Nanobody variants against a TetR family bacterial regulatory protein

The target was a bacterial regulatory protein of the TetR family.

Target sequence: MRSATAGENLRATAGADGTPSARDRIRDVAVVRFARSGFGASVRTVAADAGVSPALVIHHFGSKGALHAACDEHVLAWIVEAKRANMSRATNGQLLQVLAEADEYAPLLGYVLRSLQAGGDVARTFVQHMIDDALVYTGEAVAQGIAKPSVDEAARVRYLVLSALGTLLLALTLDEPETPEDLGTYVRRFLDEQYLPMVELYTQGFLTSRRMLDDYLLYVGDPPSSAAPASSATAGPDQAGPDAPSPLPDPVPPSP

Starting nanobody sequence: QVQLVESGGGLVQAGGSLRLSCAASGSISSIYYMGWYRQAPGKQRELVAAIISSGRLHYGDFVKGRFTISRGNAKNTVYLQMNSLSVEDTAVYYCAALVKGRSGISRTYWGQGTQVTVSS

Backbone model:
Amino acid sequence: MRSATAGENLRATAGADGTPSARDRIRDVAVVRFARSGFGASVRTVAADAGVSPALVIHHFGSKGALHAACDEHVLAWIVEAKRANMSRATNGQLLQVLAEADEYAPLLGYVLRSLQAGGDVARTFVQHMIDDALVYTGEAVAQGIAKPSVDEAARVRYLVLSALGTLLLALTLDEPETPEDLGTYVRRFLDEQYLPMVELYTQGFLTSRRMLDDYLLYVGDPPSSAAPASSATAGPDQAGPDAPSPLPDPVPPSP
Amino acid sequence: QVQLVESGGGLVQAGGSLRLSCAASGSISSIYYMGWYRQAPGKQRELVAAIISSGRLHYGDFVKGRFTISRGNAKNTVYLQMNSLSVEDTAVYYCAALVKGRSGISRTYWGQGTQVTVSS
Repeated sequence: MRSATAGENLRATAGADGTPSARDRIRDVAVVRFARSGFGASVRTVAADAGVSPALVIHHFGSKGALHAACDEHVLAWIVEAKRANMSRATNGQLLQVLAEADEYAPLLGYVLRSLQAGGDVARTFVQHMIDDALVYTGEAVAQGIAKPSVDEAARVRYLVLSALGTLLLALTLDEPETPEDLGTYVRRFLDEQYLPMVELYTQGFLTSRRMLDDYLLYVGDPPSSAAPASSATAGPDQAGPDAPSPLPDPVPPSP
Repeated sequence: QVQLVESGGGLVQAGGSLRLSCAASGSISSIYYMGWYRQAPGKQRELVAAIISSGRLHYGDFVKGRFTISRGNAKNTVYLQMNSLSVEDTAVYYCAALVKGRSGISRTYWGQGTQVTVSS
């Protein structure tokens, strides 16, 4: 159980004297509850967690929807603060890993993941931050020769970010951790388990032929790079008629 | 075909200021980001500053508030205001832009680089 630590982390944005109002304390408790249980959690449950009556929660916020909106606003500010506090790693496109590695960010990580599942504004902002950072970071990696150029750099970055998040969200949906406090540990373990297949795929590729890529580039017209596809992808002259589909590679088993 | 043209480099005394500019031209549908990188001899190219199309800003850790990236009134132009320069800022500064061409394909383009030399 890490609920006390999570509560203190949420107060990092408190005023100069560090004394949060009753409203702020209820909001901070609600963030933790929504991170743990999702946005279906009731005002009554939030009130119980905060040690107050449901009437007091309604007094401060007016409705569950307004409470949720106040939590969203706070979390959006917190994402900005987390990026600022961890500039080098967040700028390099590692924000999710930063959030998963520090216990102080556990409620932020949980809230963001719940928002991703629900498709809310916090989710849209978080994904946009990851894409923006990755656009810059990947461009630098290509310039340094660490990453290969792409046919379409922005499309590749968006695919990489959305694929990584989608894989995590599906895993969480199929195998949700029993306690919310274990979410950071789960995400770290998940990322570690994906490392080998990810590194193998990205360093070796999967398919043995460029045929599918080269066919696509021919039909869409203007290739984006002066390093145009190698001519070896043309597969013998006139071997395929106008109706022939793109050949699939011979059955080479996928890497395990 | 996209070209980035940089200007504003030169020699400056420590503590001084320089303003770099960069303009992108050619077959541009939109720009995802523009920014500045630098490379000193024997070192890796590193991010100095970038501005995303949304207006969000990125700075390298070494900048520490000394530099400011901004968009110009002219289309597809960015500036880098560099203040409180030290000898460690001596490098070739490259403009970069991730550009969506008219084909819909996006690529990063680089300027030729402009030398900034900070004397003590």

All structures and effects on binding described here were computed rather than measured.

1. The Y33E and R56L variant was predicted to bind far less tightly than the starting design, which served as the first reference. Binder Y33, in CDR1, had rested against target L135 and V136, while R56, in CDR2, had formed salt bridges with target D132 and D133. The variant could not be placed reliably. Putting a charge beside a hydrophobic patch and removing the bridging charge were both plausible causes.

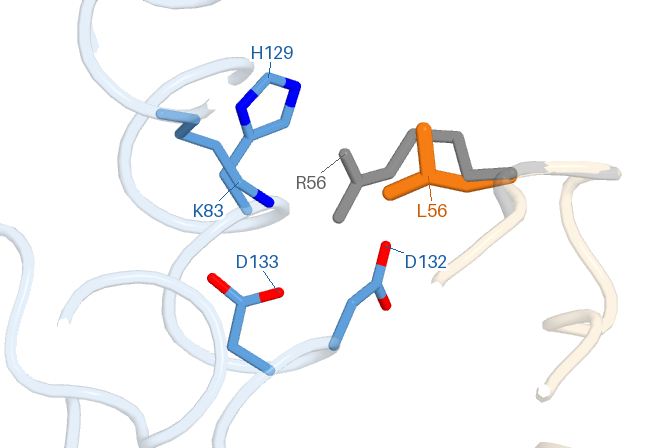
Binder change R56L laid onto the earlier pose, with the old side chain in gray, the new one in orange and target K83, H129, D132 and D133 in blue. Each close-up shows one of several predicted models, with close polar atoms joined by dashes; the text counts only contacts that most of the models share.

2. Following R56N and R107Y, predicted affinity decreased relative to the reference. Neutral asparagine could not reproduce the salt bridges of binder R56, whereas R107, in CDR3, had only grazed target V151 and E153. That made position 56 the likelier cause, although the changes came together and gave no dependable model of the complex.

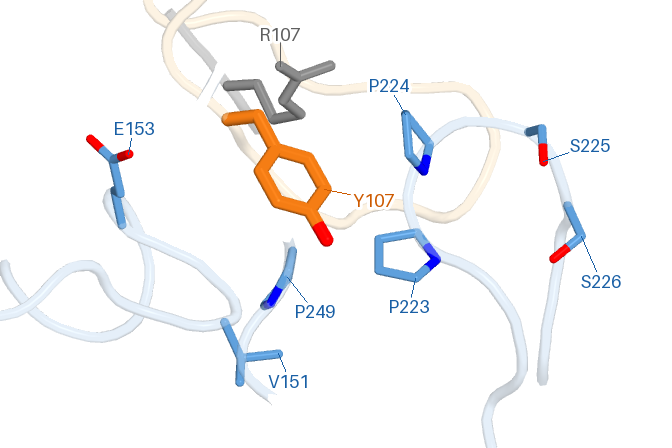
Binder change R107Y, shown with target residues including V151, E153 and P224.

3. For I105L, the computed result was a gain in binding over the reference. This CDR3 residue still lay against target D152 and, as leucine, also reached target V220. The binder shifted, and its L98 lost contact with target L135. Leucine branches farther from the backbone than isoleucine, which may have allowed the added hydrophobic contact. The variant became the reference.

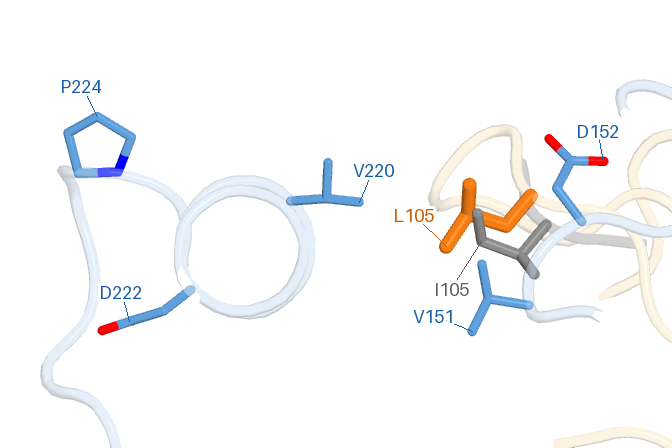
Binder change I105L, shown with target residues including V151, D152 and V220.

4. In the Y32L and L98Y variant, binding was predicted to be far weaker than in the reference. Binder Y32, in CDR1, had touched target A154, and L98, in CDR3, had touched target E153. No trustworthy pose emerged. Removing one aromatic ring and adding another may have spoiled the fit along this stretch of helix.

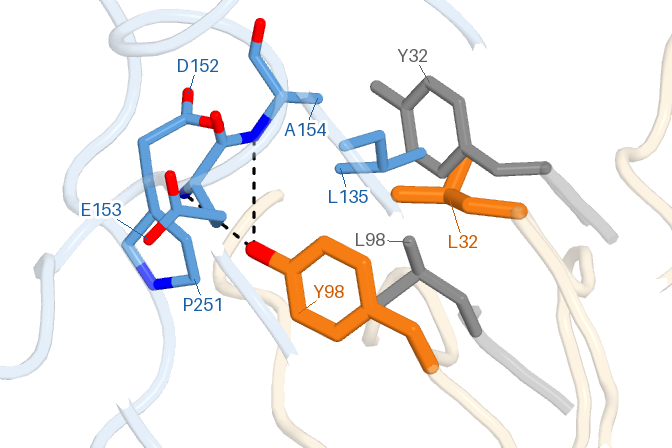
Binder changes Y32L and L98Y, shown with target residues including L135, E153 and A154.

5. The I52T and R107L variant was predicted to bind more tightly than the reference. In CDR2, threonine kept the contact with target D132 and offered a more polar neighbor for that acid. Binder L107 settled against target V151 and P224, where arginine had made only glancing contacts. As the pose shifted, binder Y32 and L98 gained contact with target L135, and Y33 with target V136, while some framework contacts were lost. Neither change could be credited alone, and both were carried forward.

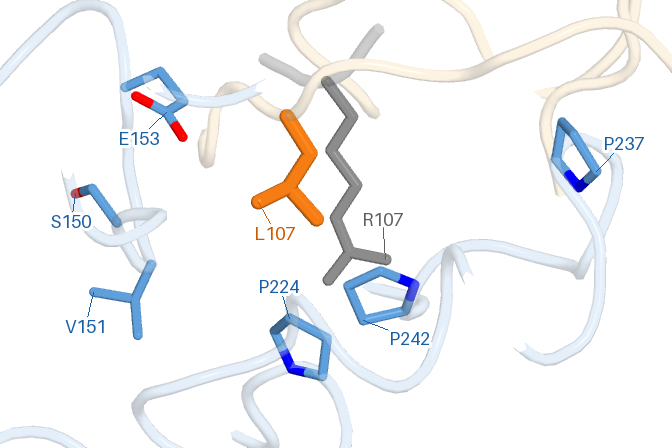
Binder change R107L, shown with target residues including V151, E153 and P224.

6. After Y33S, predicted affinity fell far below that of the reference. The tyrosine had covered target L135 and V136, and with serine the binder's position became uncertain. This single change suggested that the hydrophobic patch needed more surface than a small polar side chain could supply, in keeping with round 1.

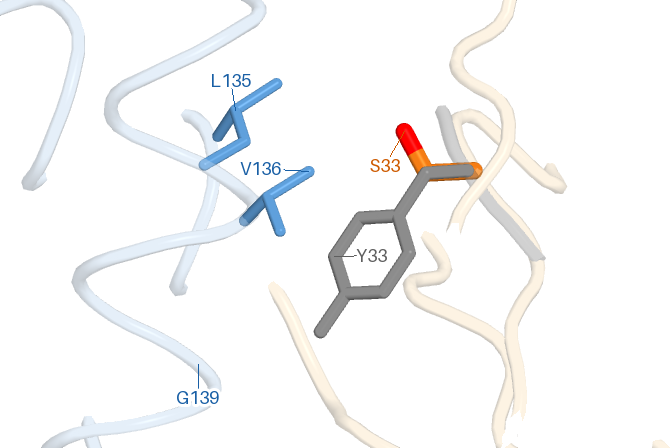
Binder change Y33S laid onto the earlier pose, with target L135, V136 and G139.

7. For H58N, the result was a large loss of predicted binding relative to the reference. Binder H58, in CDR2, had hydrogen bonded to target D133 and lain against target V136 and Y137. The variant adopted a different pose, in which N58 merely brushed target A12. Asparagine can also form hydrogen bonds, so the reach and flat surface of the histidine ring probably mattered.

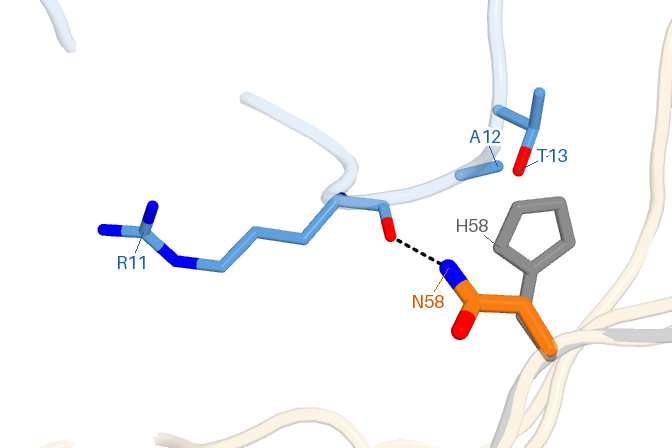
Binder change H58N, with the old binder laid onto the new pose beside target R11, A12 and T13.

8. In the R102E and L107R variant, modelled binding was stronger than in the reference. Position 102, in CDR3, made no lasting target contact before or after, and the restored R107 only skimmed target V151 and E153. With a shift in pose, binder R56 reached target L76, and S106 traded its packing against target A154 for hydrogen bonds to the backbone of target E153 and A154. The changed residues' own contacts did not explain the gain. Both changes entered the reference.

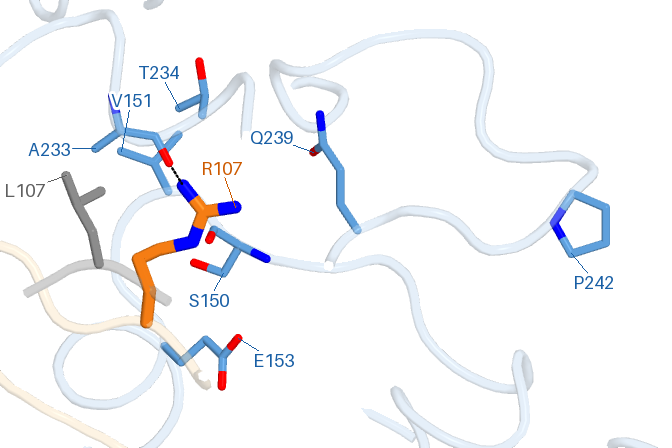
Binder change L107R, shown with target residues including S150, V151 and E153.

9. The L98Q variant was predicted to bind far less tightly than the reference. Leucine had sat against target L135 and E153. Glutamine formed a hydrogen bond to E153 but gave up L135, and in the shifted pose binder R56 left target L76. A new polar bond apparently could not make up for the lost hydrophobic packing.

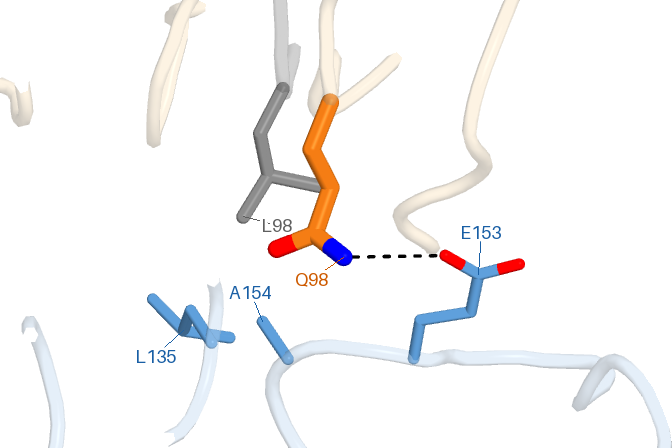
Binder change L98Q, shown with target L135, E153 and A154.

10. Following L98N and T108K, computed affinity dropped steeply from that of the reference. Binder L98 had contacted target L135 and E153, while T108, also in CDR3, had hydrogen bonded to E153 through both backbone and side chain. Lysine might seem a natural partner for that glutamate, but no reliable pose supported such a pairing. Given round 9, a polar residue at position 98 could have been enough to cause the loss.

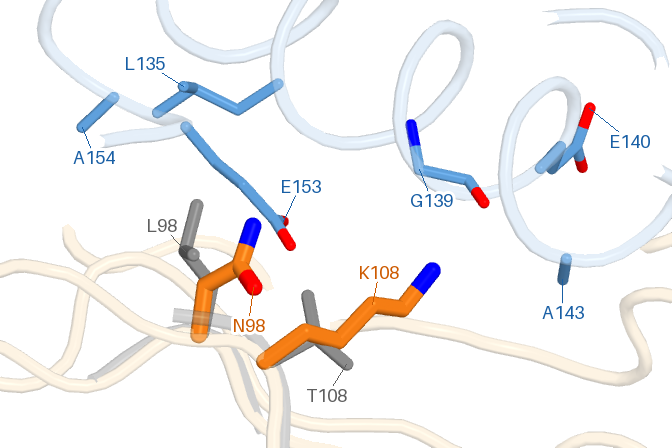
Binder changes L98N and T108K laid onto the earlier pose, with target residues including L135, E153 and A154.

11. For H58I, the prediction was a large loss of binding against the reference. Histidine had touched target V80, D133 and V136, with a hydrogen bond to D133. Isoleucine retained only V136, and the framework contacts rearranged as the binder moved. Together with round 7, this suggested that the site favored a side chain combining a ring with a hydrogen bonding group.

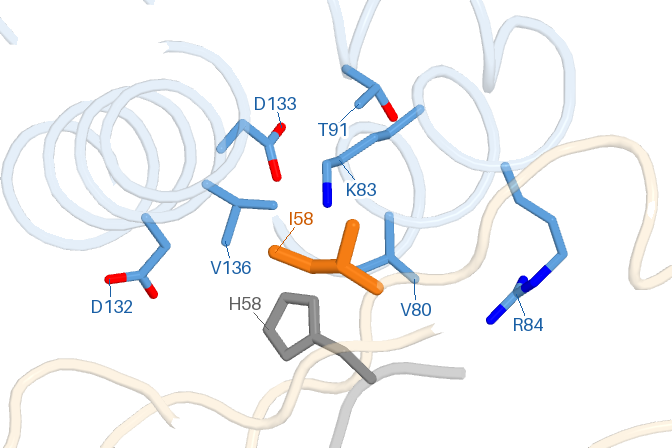
Binder change H58I, shown with target residues including V80, D133 and V136.

12. In the S54N and R107L variant, binding was expected to be far weaker than in the reference. Binder S54, in CDR2, had hydrogen bonded to target D132, while R107 had hardly engaged the target. The new contacts could not be established. Since L107 had been part of a favorable pair in round 5, suspicion fell on the bulkier asparagine, although S54N was never tested alone.

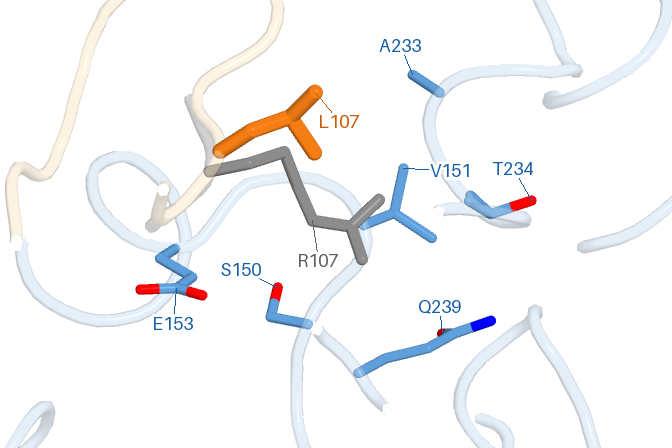
Binder change R107L laid onto the earlier pose, with target residues including S150, V151 and E153.

13. The R56H variant was predicted to bind less tightly than the reference. Arginine had formed salt bridges with target E73 and D133, hydrogen bonded to target H129 and leaned on target L76. Histidine made only faint contact with target H129, D132 and D133, and binder H58 lost target V80. Being shorter and mostly uncharged, histidine probably could not span these acidic groups.

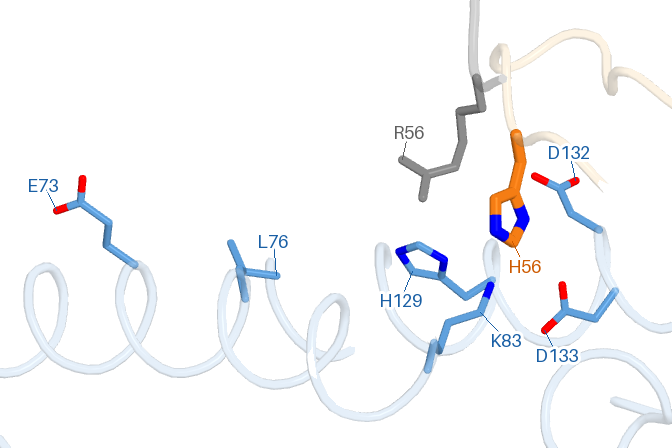
Binder change R56H, shown with target residues including E73, L76, H129 and D133.

14. With L98Y and R107K, predicted affinity decreased greatly relative to the reference. The model gave no dependable placement. Lysine preserved the charge at a lightly engaged position, whereas tyrosine put a large ring where leucine had fitted against target L135 and E153. As in round 4, crowding at binder position 98 was a reasonable inference, but L98Y was not isolated in either round.

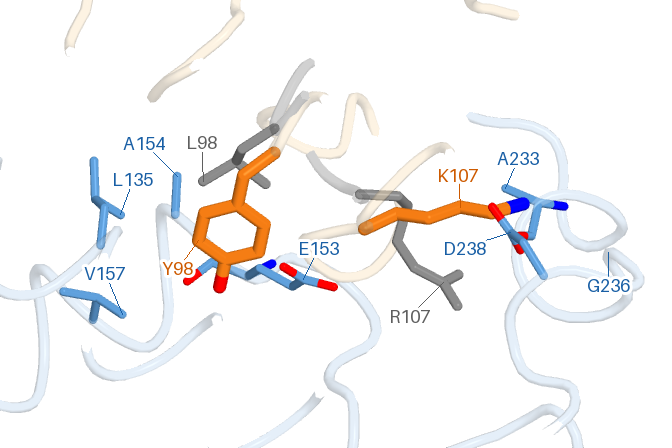
Binder changes L98Y and R107K laid onto the earlier pose, with target residues including L135, E153 and A154.

15. For L105F, predicted binding was roughly on a par with the reference. Phenylalanine kept the contact with target D152 and added target V151, but the pose shifted and binder R56 lost target L76. These effects may have offset each other. The reference kept L105.

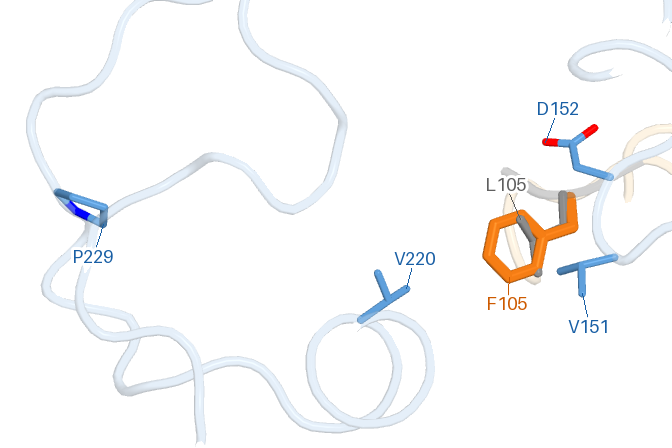
Binder change L105F, shown with target V151, D152, V220 and P229.

The best design overall was the variant from round 8, which differed from the start by I52T, R102E and I105L. Its interface was modelled with confidence, and its predicted binding was far better than that of the starting design.

Final sequence: QVQLVESGGGLVQAGGSLRLSCAASGSISSIYYMGWYRQAPGKQRELVAAITSSGRLHYGDFVKGRFTISRGNAKNTVYLQMNSLSVEDTAVYYCAALVKGESGLSRTYWGQGTQVTVSS

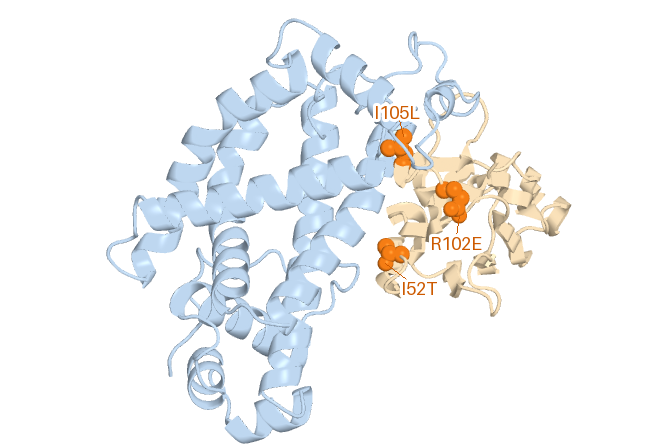
The whole final complex, with the target in pale blue, the binder in pale orange and the side chains that differ from the start as orange spheres.

The predictions favored a binder that covered the target's hydrophobic L135 and V136 while meeting the surrounding acids with polar or positive groups. Single changes gave the clearest support to four binder positions: a large aromatic Y33 over that patch, a medium-sized aliphatic L98 against target L135, an H58 ring that both packed and hydrogen bonded to target D133, and a long, positive R56 reaching target E73 and D133.

Leucine was preferred to isoleucine at binder position 105, and phenylalanine did about as well as leucine. The modelled interface also used hydrogen bonds from binder S54 to target D132, from S106 to target D152 through A154, and from T108 to target E153, along with framework contacts at target E140, A143 and Q144. These were not tested individually, nor were binder T52 and E102. The predictions argued against a small or acidic side chain at binder position 33, loss of the positive charge at 56, a simple amide or aliphatic group at 58, and a polar or probably a bulkier residue at 98.